# Reading a nanobody's interface with a Rubinisphaera STAS domain protein

The starting design was a 123-residue nanobody (VHH), set against a STAS domain-containing protein from Rubinisphaera. All structures and binding effects here were computed, and none was measured.

The target sequence, which may be a single domain of the protein: MSEYTKNFQPFYFSLEPNGKIAVVRFKHPRLSEEDNIEQLGFELMHIVDQLGYNQIILSMKGVEWVTSSILGKLIHLHRHLQRINGELALCELAPGVVDVMETSRLHTYFCILPGVEESIAQFETEK

The starting nanobody: QVQLVESGGGLAQAGGSLRLSCAASGRTSGLLSMAWFRQPPGKEREFVAAGVWTYGRTYYADSVKGRFTISRDNAKNTVYLQMNSLKPEDTAVYYCAASTRWSASDAGGYAYWGQGTQVTVSS

Modelled complex:
Amino acid sequence: MSEYTKNFQPFYFSLEPNGKIAVVRFKHPRLSEEDNIEQLGFELMHIVDQLGYNQIILSMKGVEWVTSSILGKLIHLHRHLQRINGELALCELAPGVVDVMETSRLHTYFCILPGVEESIAQFETEK
Amino acid sequence: QVQLVESGGGLAQAGGSLRLSCAASGRTSGLLSMAWFRQPPGKEREFVAAGVWTYGRTYYADSVKGRFTISRDNAKNTVYLQMNSLKPEDTAVYYCAASTRWSASDAGGYAYWGQGTQVTVSS
């Protein structure tokens, strides 16, 4: 894990391994670049398909805006993880992102937790 | 486990006020949502109010908006329901509920429940 993780340099986020858990930290305050959205999708799926993680925490700290196409990529990741009995948690959502999640009724679709440490604890308790 | 204990129920006159308290104990650090539900006599349990304070959200049933307020203490272990302008229709057993997930009006989203406290409003 560590060797592949250190060589994986995604554009949209940084990856922080924590044992069997992948902590994803988005780099940009707006996730809206149309031409790069498929790259985001590939980067997220790489964590699962190539690096072998099935427990992923998305820290949204610093992200102020997301588009519907970005939400589509997050939904795709969630469904993929469900198929392999993995887990996805989102945390540290800014008010604008919370508004979008609630309007889209995704606030109860996703597992949304207060923060990264709470999400790690949640995943470890269920193991 | 999490244990929830309601208090503050009783008899009130129409137009009066009551404040319910719900004390949470046990492994409370993972709780994200807390809510109040009620079961009127001979009716199904229905949603009253919920809070997700980490994300600044509260939810109210239409029948109580403007009259009831859900709040939480600074220690994050006690949730309150301030009930003003009480009506005989508010007569019910009131239940406190909690979840580690983001839950609002859906009772199925709550894993922990108290035993309930009776509120009776006379005309």
């Amino acid at each position: 894990m560590s060797e592949y993780t250190k060589n994986f340099q995604p554009f949209y986020f940084s990856l922080e391994p924590n044992g069997k858990i992948a902590v994803v930290r988005f780099k940009h305050p707006r996730l809206s670049e149309e031409d790069n959205i498929e790259q985001l999708g590939f980067e997220l799926m790489h964590i699962v398909d190539q690096l072998g993680y099935n427990q992923i925490i998305l820290s949204m700290k610093g992200v102020e805006w997301v588009t519907s196409s970005i939400l589509g990529k997050l939904i795709h990741l969630h469904r993929h993880l469900q198929r392999i009995n993995g887990e996805l948690a989102l945390c540290e959502l800014a008010p604008g992102v919370v508004d979008v999640m609630e309007t889209s009724r995704l606030h109860t679709y996703f597992c949304i937790l207060p923060g990264v440490e709470e999400s790690i604890a949640q995943f470890e308790t269920e193991k | 486990q999490v244990q929830l204990v309601e208090s503050g129920g009783g008899l009130a006159q129409a137009g009066g006020s009551l404040r319910l308290s719900c004390a949470a104990s046990g492994r409370t650090s993972g709780l994200l949502s807390m809510a109040w539900f009620r079961q009127p006599p001979g009716k199904e349990r229905e949603f009253v109010a919920a809070g997700v304070w980490t994300y600044g959200r509260t939810y109210y049933a239409d029948s109580v908006k403007g009259r009831f307020t859900i709040s939480r203490d600074n220690a994050k272990n006690t949730v309150y329901l301030q009930m003003n302008s009480l009506k005989p229709e508010d007569t019910a057993v009131y239940y406190c509920a909690a979840s580690t997930r983001w839950s609002a009006s859906d009772a199925g989203g709550y894993a922990y429940w108290g035993q309930g406290t009776q509120v009776t409003v006379s005309s």

Numbering runs sequentially along each chain and follows no antibody scheme.

All three binding loops reached the target. Leu32 in CDR1 and Thr54 in CDR2 rested on the target's Pro114. Further along CDR2, Tyr55 lay in a hydrophobic patch, while Arg57 and Tyr59 faced an acidic stretch of helix. From CDR3, Arg101 leaned on the target's Cys111, and Trp102 covered its Val98, His107 and Ile112. A script chose the swaps, applying each step to the running best.

## Step 1: T100S

Thr100 in CDR3 only grazed the target's Leu113 and Gln122. The interface after T100S was predicted to be about as stable as before, and the starting design stayed. Ser100 brushed the same residues plus Ile112, so the threonine methyl probably contributed little.

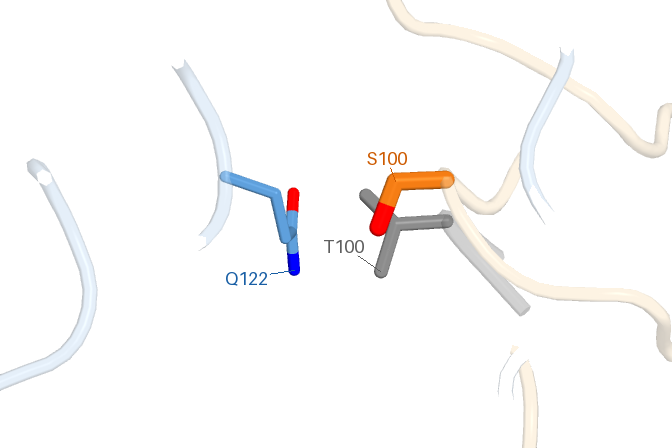
T100S beside the target's Gln122, with the old side chain in gray, the new one in orange and the target in blue. Each close-up shows one of several predicted models, with close polar atoms joined by dashes; the description keeps to bonds found in a majority of the models.

## Step 2: L32I/Y55F

Leu32 sat on the target's Pro114. Tyr55 lay against the target's Leu93, Val98, Ile112 and Leu113, and hydrogen-bonded to the backbone of Glu92 and Leu113. The binder with L32I/Y55F roughly matched the running best in predicted binding and was not kept.

Ile32 still met Pro114. Phe55 retained most of the packing but lost the hydrogen bonds and Leu93, and the binder's Arg57 left Val98. The ring may do much of the work at position 55, although this pair did not separate the two swaps.

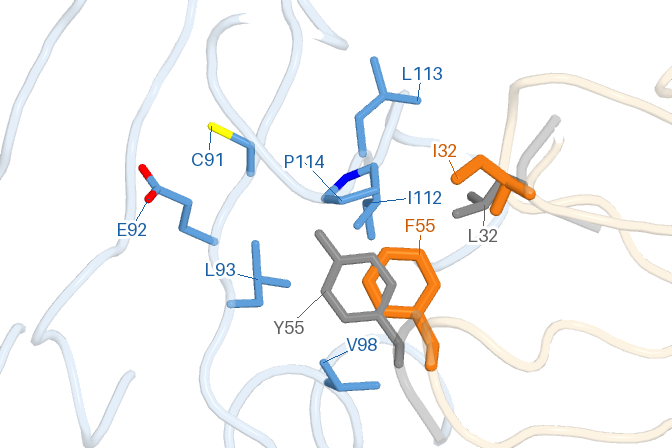
L32I/Y55F among target residues including Glu92, Leu93, Val98, Ile112, Leu113 and Pro114.

## Step 3: Y59D

Tyr59 in CDR2 lay against the target's Glu102 and hydrogen-bonded to it. The short version for Y59D: much worse predicted binding. The variant could not be placed reliably. Aspartate removes the ring and brings negative charge toward a glutamate, and either change could have hurt.

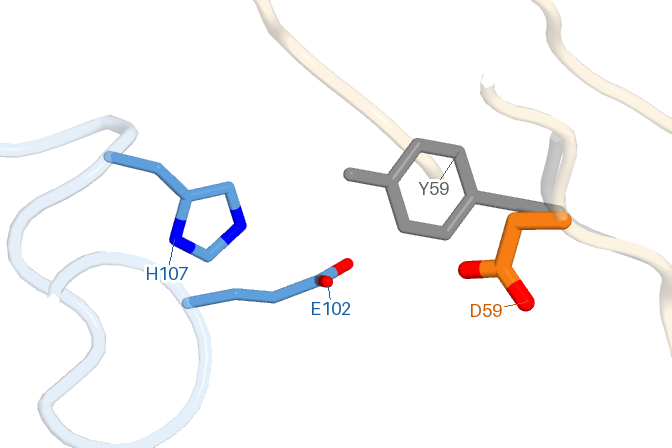
Y59D laid onto the earlier design's pose, near the target's Glu102 and His107.

## Step 4: R57Y/R101L

Arg57 formed salt bridges with the target's Asp99 and Glu102 and touched Val98, while Arg101 rested on the target's Cys111. After R57Y/R101L, the modelled interface was far less stable. No trustworthy binding geometry emerged. Removing positive charge near an acidic surface is a plausible cause, but the blame could not be divided between the swaps.

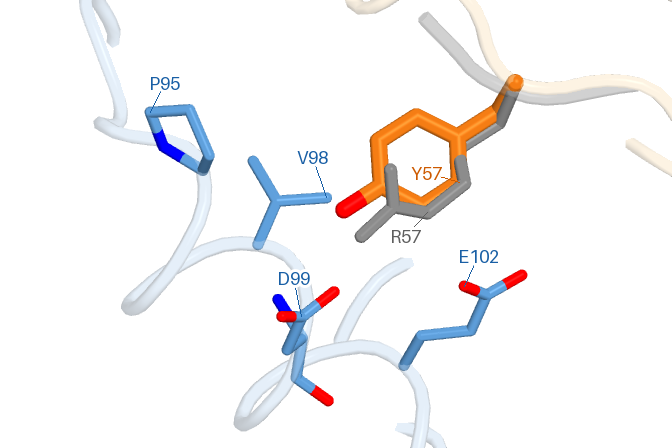
R57Y superimposed on the earlier design's pose, with the target's Pro95, Val98, Asp99 and Glu102.

## Step 5: T100Y/A104V

In CDR3, Thr100 skimmed the target's Leu113 and Gln122, and Ala104 had no persistent partner. The binder with T100Y/A104V was predicted to outbind the running best and took its place.

Tyr100 now packed against Gln122, and Val104 just reached the target's His107. The larger side chains may have filled space at the edges of the interface, though the gain belongs to the pair.

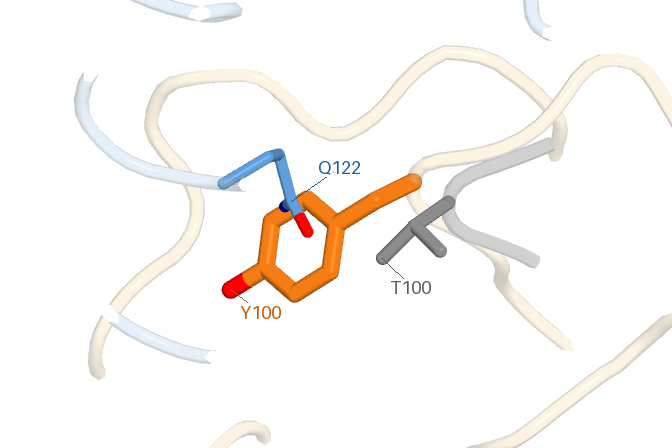
T100Y next to the target's Gln122.

## Step 6: G30D

Gly30 in CDR1 made only glancing contact with the target's Pro114 and Glu118. For G30D, the prediction was better binding, and the swap joined T100Y/A104V in the running best.

Asp30 packed against Glu118, despite their like charges. Elsewhere, the binder's Leu32 gained the target's Leu113, Arg57 settled against Glu102, and Trp102 formed a backbone-to-backbone hydrogen bond with Ile112, while Thr54 left Pro114. Charge pairing cannot explain this gain. Perhaps replacing a flexible glycine favored a loop shape that seated the nanobody better.

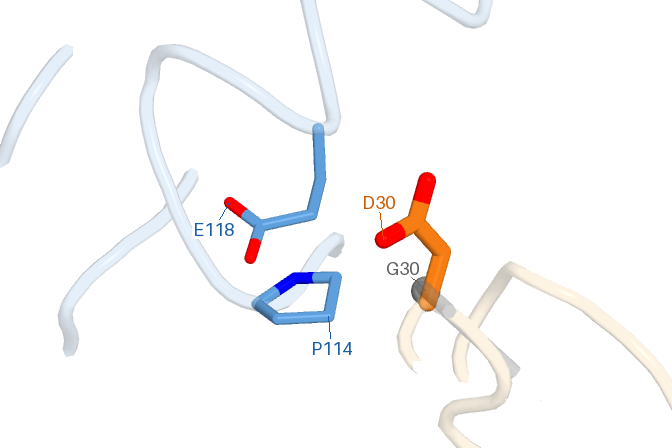
G30D with the target's Pro114 and Glu118.

## Step 7: A107S

The binder's Ala107, in CDR3, had no lasting contact with the target. With A107S, the interface was expected to be about as stable as before, so alanine stayed. Serine found no partner either, as might be expected of a small change away from the contact surface.

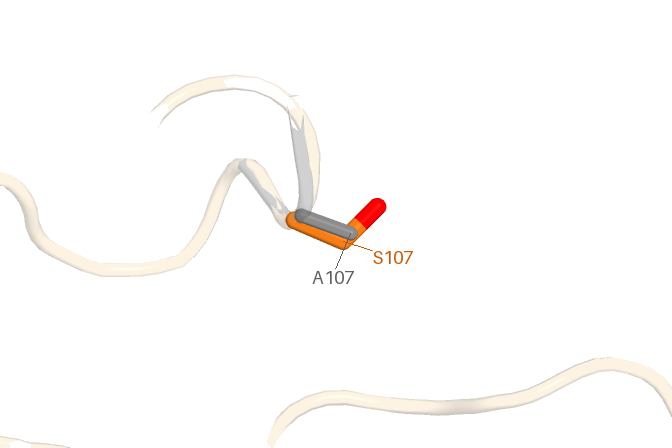
A107S, with no target residue near enough to draw.

## Step 8: D30S/V104I

Asp30 lay against the target's Glu118, and Val104 brushed its His107 and Thr108. The binder with D30S/V104I underperformed the running best in predicted binding and was dropped.

Ser30 only grazed the target's Pro114, Glu118 and Ala121, and Ile104 grazed His107. The binder's Thr54 returned to Pro114, Leu32 lost Leu113, and Trp102 lost its backbone bond to Ile112. This undid much of the rearrangement seen with G30D, which hints at position 30, but isoleucine may have contributed.

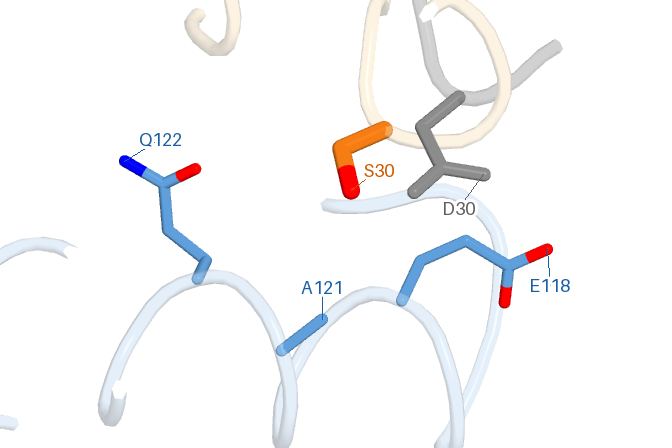
D30S near the target's Glu118, Ala121 and Gln122.

## Step 9: Y59W/R101H

Tyr59 held the target's Glu102 through packing and a hydrogen bond, and Arg101 lay on its Cys111. In short, Y59W/R101H gave far worse computed binding. There was no dependable pose to inspect. Tryptophan is bulkier and lacks the tyrosine hydroxyl, while histidine is shorter than arginine and mostly neutral, so either could have spoiled the fit.

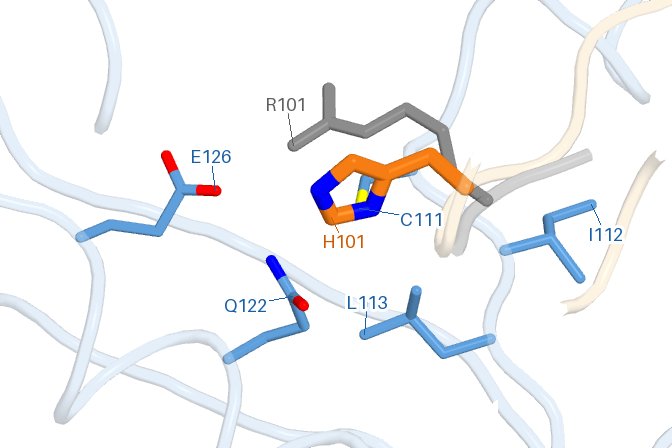
R101H laid onto the earlier design's pose, with the target's Cys111, Ile112, Leu113, Gln122 and Glu126.

## Step 10: G109D

The binder's Gly109, in CDR3, made no consistent contact with the target. The interface after G109D was predicted to be more stable, and the running best became G30D/T100Y/A104V/G109D. Asp109 had no regular partner either, so the contacts do not explain the gain. An effect on loop conformation is one possibility.

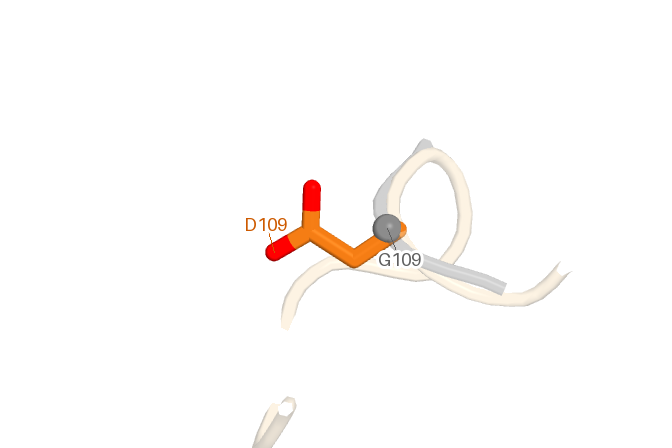
G109D, with no target residue within drawing distance.

## Step 11: Y55E

Tyr55 nestled against the target's Leu93, Val98 and Ile112, still bonded to the backbone of Glu92 and Leu113. The binder with Y55E was predicted to fall far short of the running best. Its position on the target was uncertain. A carboxylate would probably pay heavily to shed water in this hydrophobic patch, with no ring to compensate.

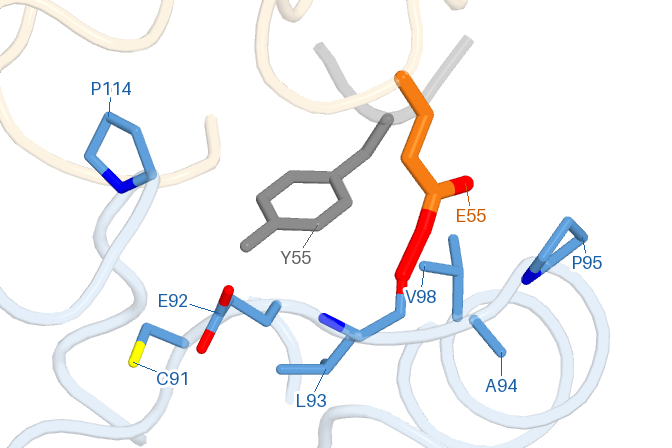
Y55E among target residues including Glu92, Leu93, Val98 and Pro114.

## Step 12: V104H

Val104 lightly touched the target's His107 and Thr108. The short version for V104H: worse predicted binding, so valine stayed. His104 did form a hydrogen bond to His107. A bond at the rim must compete with water, and this one may not have repaid the cost of fitting a larger, polar ring.

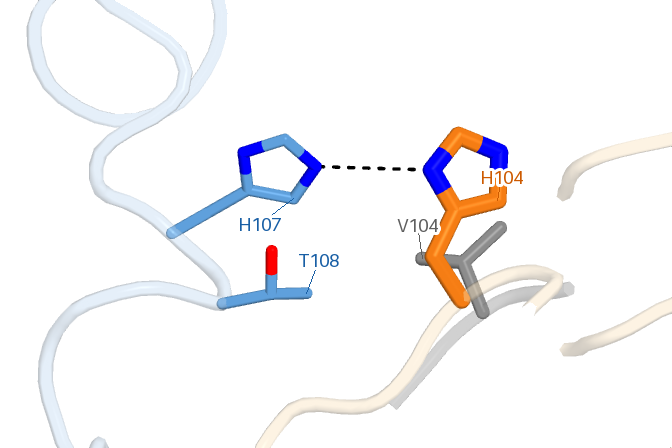
V104H beside the target's His107 and Thr108.

## Step 13: L32V/Y100T

Leu32 covered the target's Leu113 and Pro114, and Tyr100 lay on its Gln122. After L32V/Y100T, the computed interface was much less stable.

Val32 kept only Pro114, and the restored Thr100 hydrogen-bonded to Gln122. The binder's Asp30 came away from Glu118, and Arg101 lost a hydrogen bond it had been making to the backbone of the target's Thr108. Shrinking both side chains seems to have loosened CDR1 and CDR3 together.

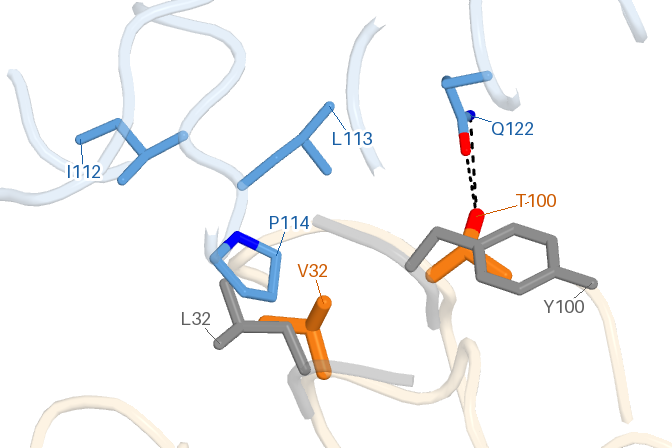
L32V/Y100T with the target's Ile112, Leu113, Pro114 and Gln122.

## Step 14: Y55H

Tyr55 linked the target's hydrophobic patch with the backbone of Glu92 and Leu113. The binder with Y55H was expected to underperform the running best by a wide margin. No convincing pose was found. Histidine is aromatic, but probably too small and polar for a site that had accepted phenylalanine in step 2.

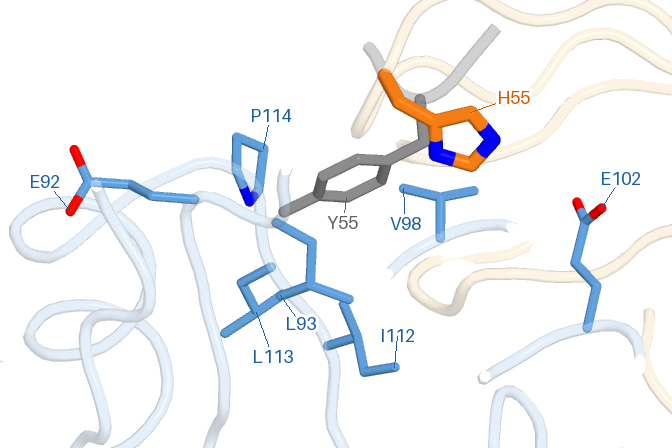
Y55H among target residues including Glu92, Leu93, Val98, Ile112 and Leu113.

## Step 15: L32R

Leu32 made nonpolar contact with the target's Leu113 and Pro114. For L32R, the prediction was far worse binding. The complex was too uncertain to read, but a long, charged side chain would plausibly be hard to house on that surface.

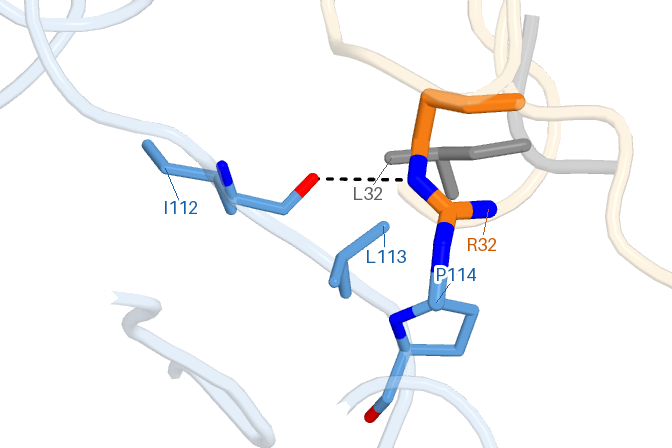
L32R near the target's Ile112, Leu113 and Pro114.

## Step 16: R57Y

Arg57 paired with the target's Asp99 and Glu102 and also lay along Glu102. With R57Y alone, the interface was predicted to be far less stable.

Tyr57 packed against the target's Val98 and Glu102 and hydrogen-bonded to Asp99, but the salt bridges were gone. The binder also lost Leu32's contact with Leu113, Tyr59's packing against Glu102 and Arg101's bond to Thr108. Neutral contacts apparently could not replace the charge pairing.

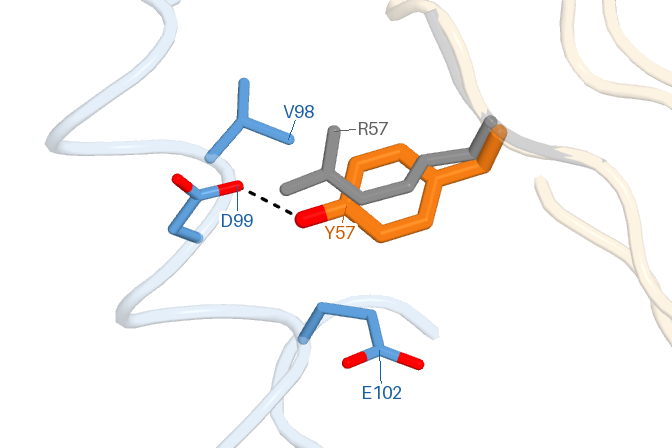
R57Y facing the target's Val98, Asp99 and Glu102.

## Step 17: L32I

Leu32 rested on the target's Leu113 and Pro114. The binder with L32I trailed the running best badly in predicted binding.

Ile32 touched the same residues, so the contacts leave the loss unexplained. This swap had been tolerated alongside Y55F in the starting design. Branching nearer the backbone may have suited the later CDR1 arrangement less well, or Y55F may have masked a cost.

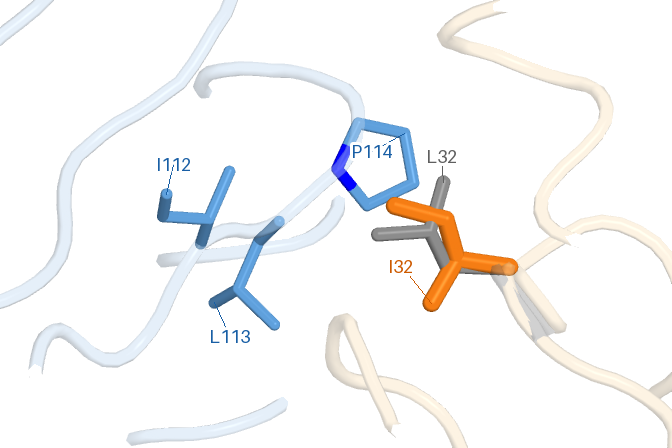
L32I beside the target's Ile112, Leu113 and Pro114.

## Step 18: R57E

Arg57 offered its positive charge to the target's Asp99 and Glu102. The short version for R57E: much worse predicted binding. The variant had no well-defined placement. Reversing the charge most likely turned attraction to the acidic helix into repulsion.

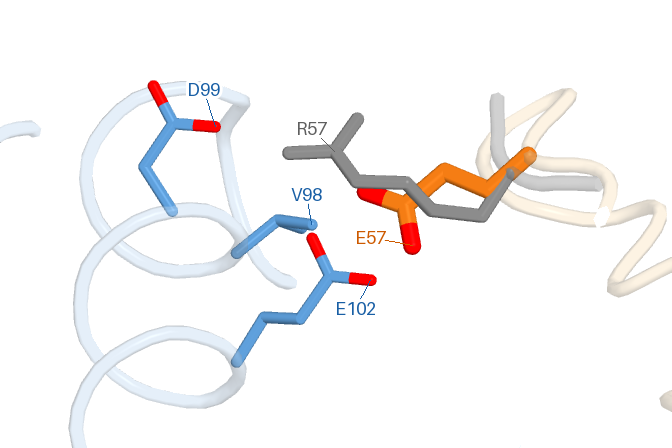
R57E laid onto the earlier design's pose, with the target's Val98, Asp99 and Glu102.

## The final design and what the target wants

The best design overall came from step 10 and carried G30D/T100Y/A104V/G109D. It was predicted to bind far better than the start, with a confidently modelled interface.

Its sequence: QVQLVESGGGLAQAGGSLRLSCAASGRTSDLLSMAWFRQPPGKEREFVAAGVWTYGRTYYADSVKGRFTISRDNAKNTVYLQMNSLKPEDTAVYYCAASYRWSVSDAGDYAYWGQGTQVTVSS

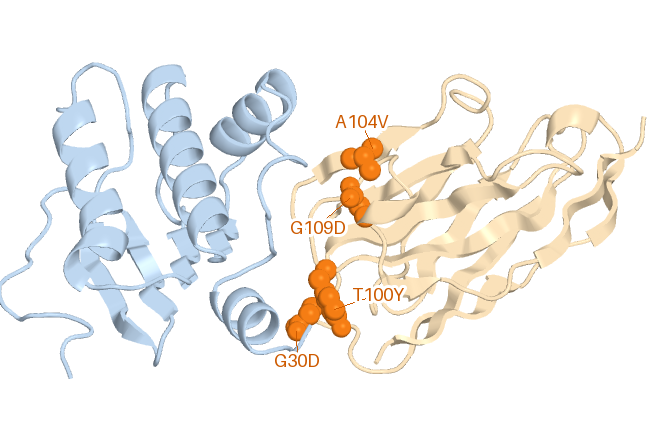
The whole final complex, with the target in pale blue, the binder in pale orange and the side chains that differ from the start as orange spheres.

The predictions favored keeping the CDR2 contacts intact. Position 55 wanted a large aromatic ring against the target's Leu93, Val98 and Ile112, with tyrosine also bonding to the backbone. Position 57 wanted arginine's positive charge opposite Asp99 and Glu102, and position 59 did best with tyrosine on Glu102. In CDR1, leucine at 32 was the best fit to the target's Leu113 and Pro114 in the final design.

In CDR3, Arg101 lay on the target's Cys111 and bonded to the backbone of Thr108 and Phe110, while Trp102 engaged Val98, His107 and Ile112. Both looked worth keeping, although Arg101 was changed only in pairs and Trp102 was never changed. The predicted gains came from around this core: aspartate in place of glycine at binder positions 30 and 109, and Tyr100 together with Val104.

The predictions argued against acidic side chains at binder positions 55, 57 and 59, histidine at 55 or 104, tyrosine at 57, and replacing Leu32 in the final design, even with isoleucine.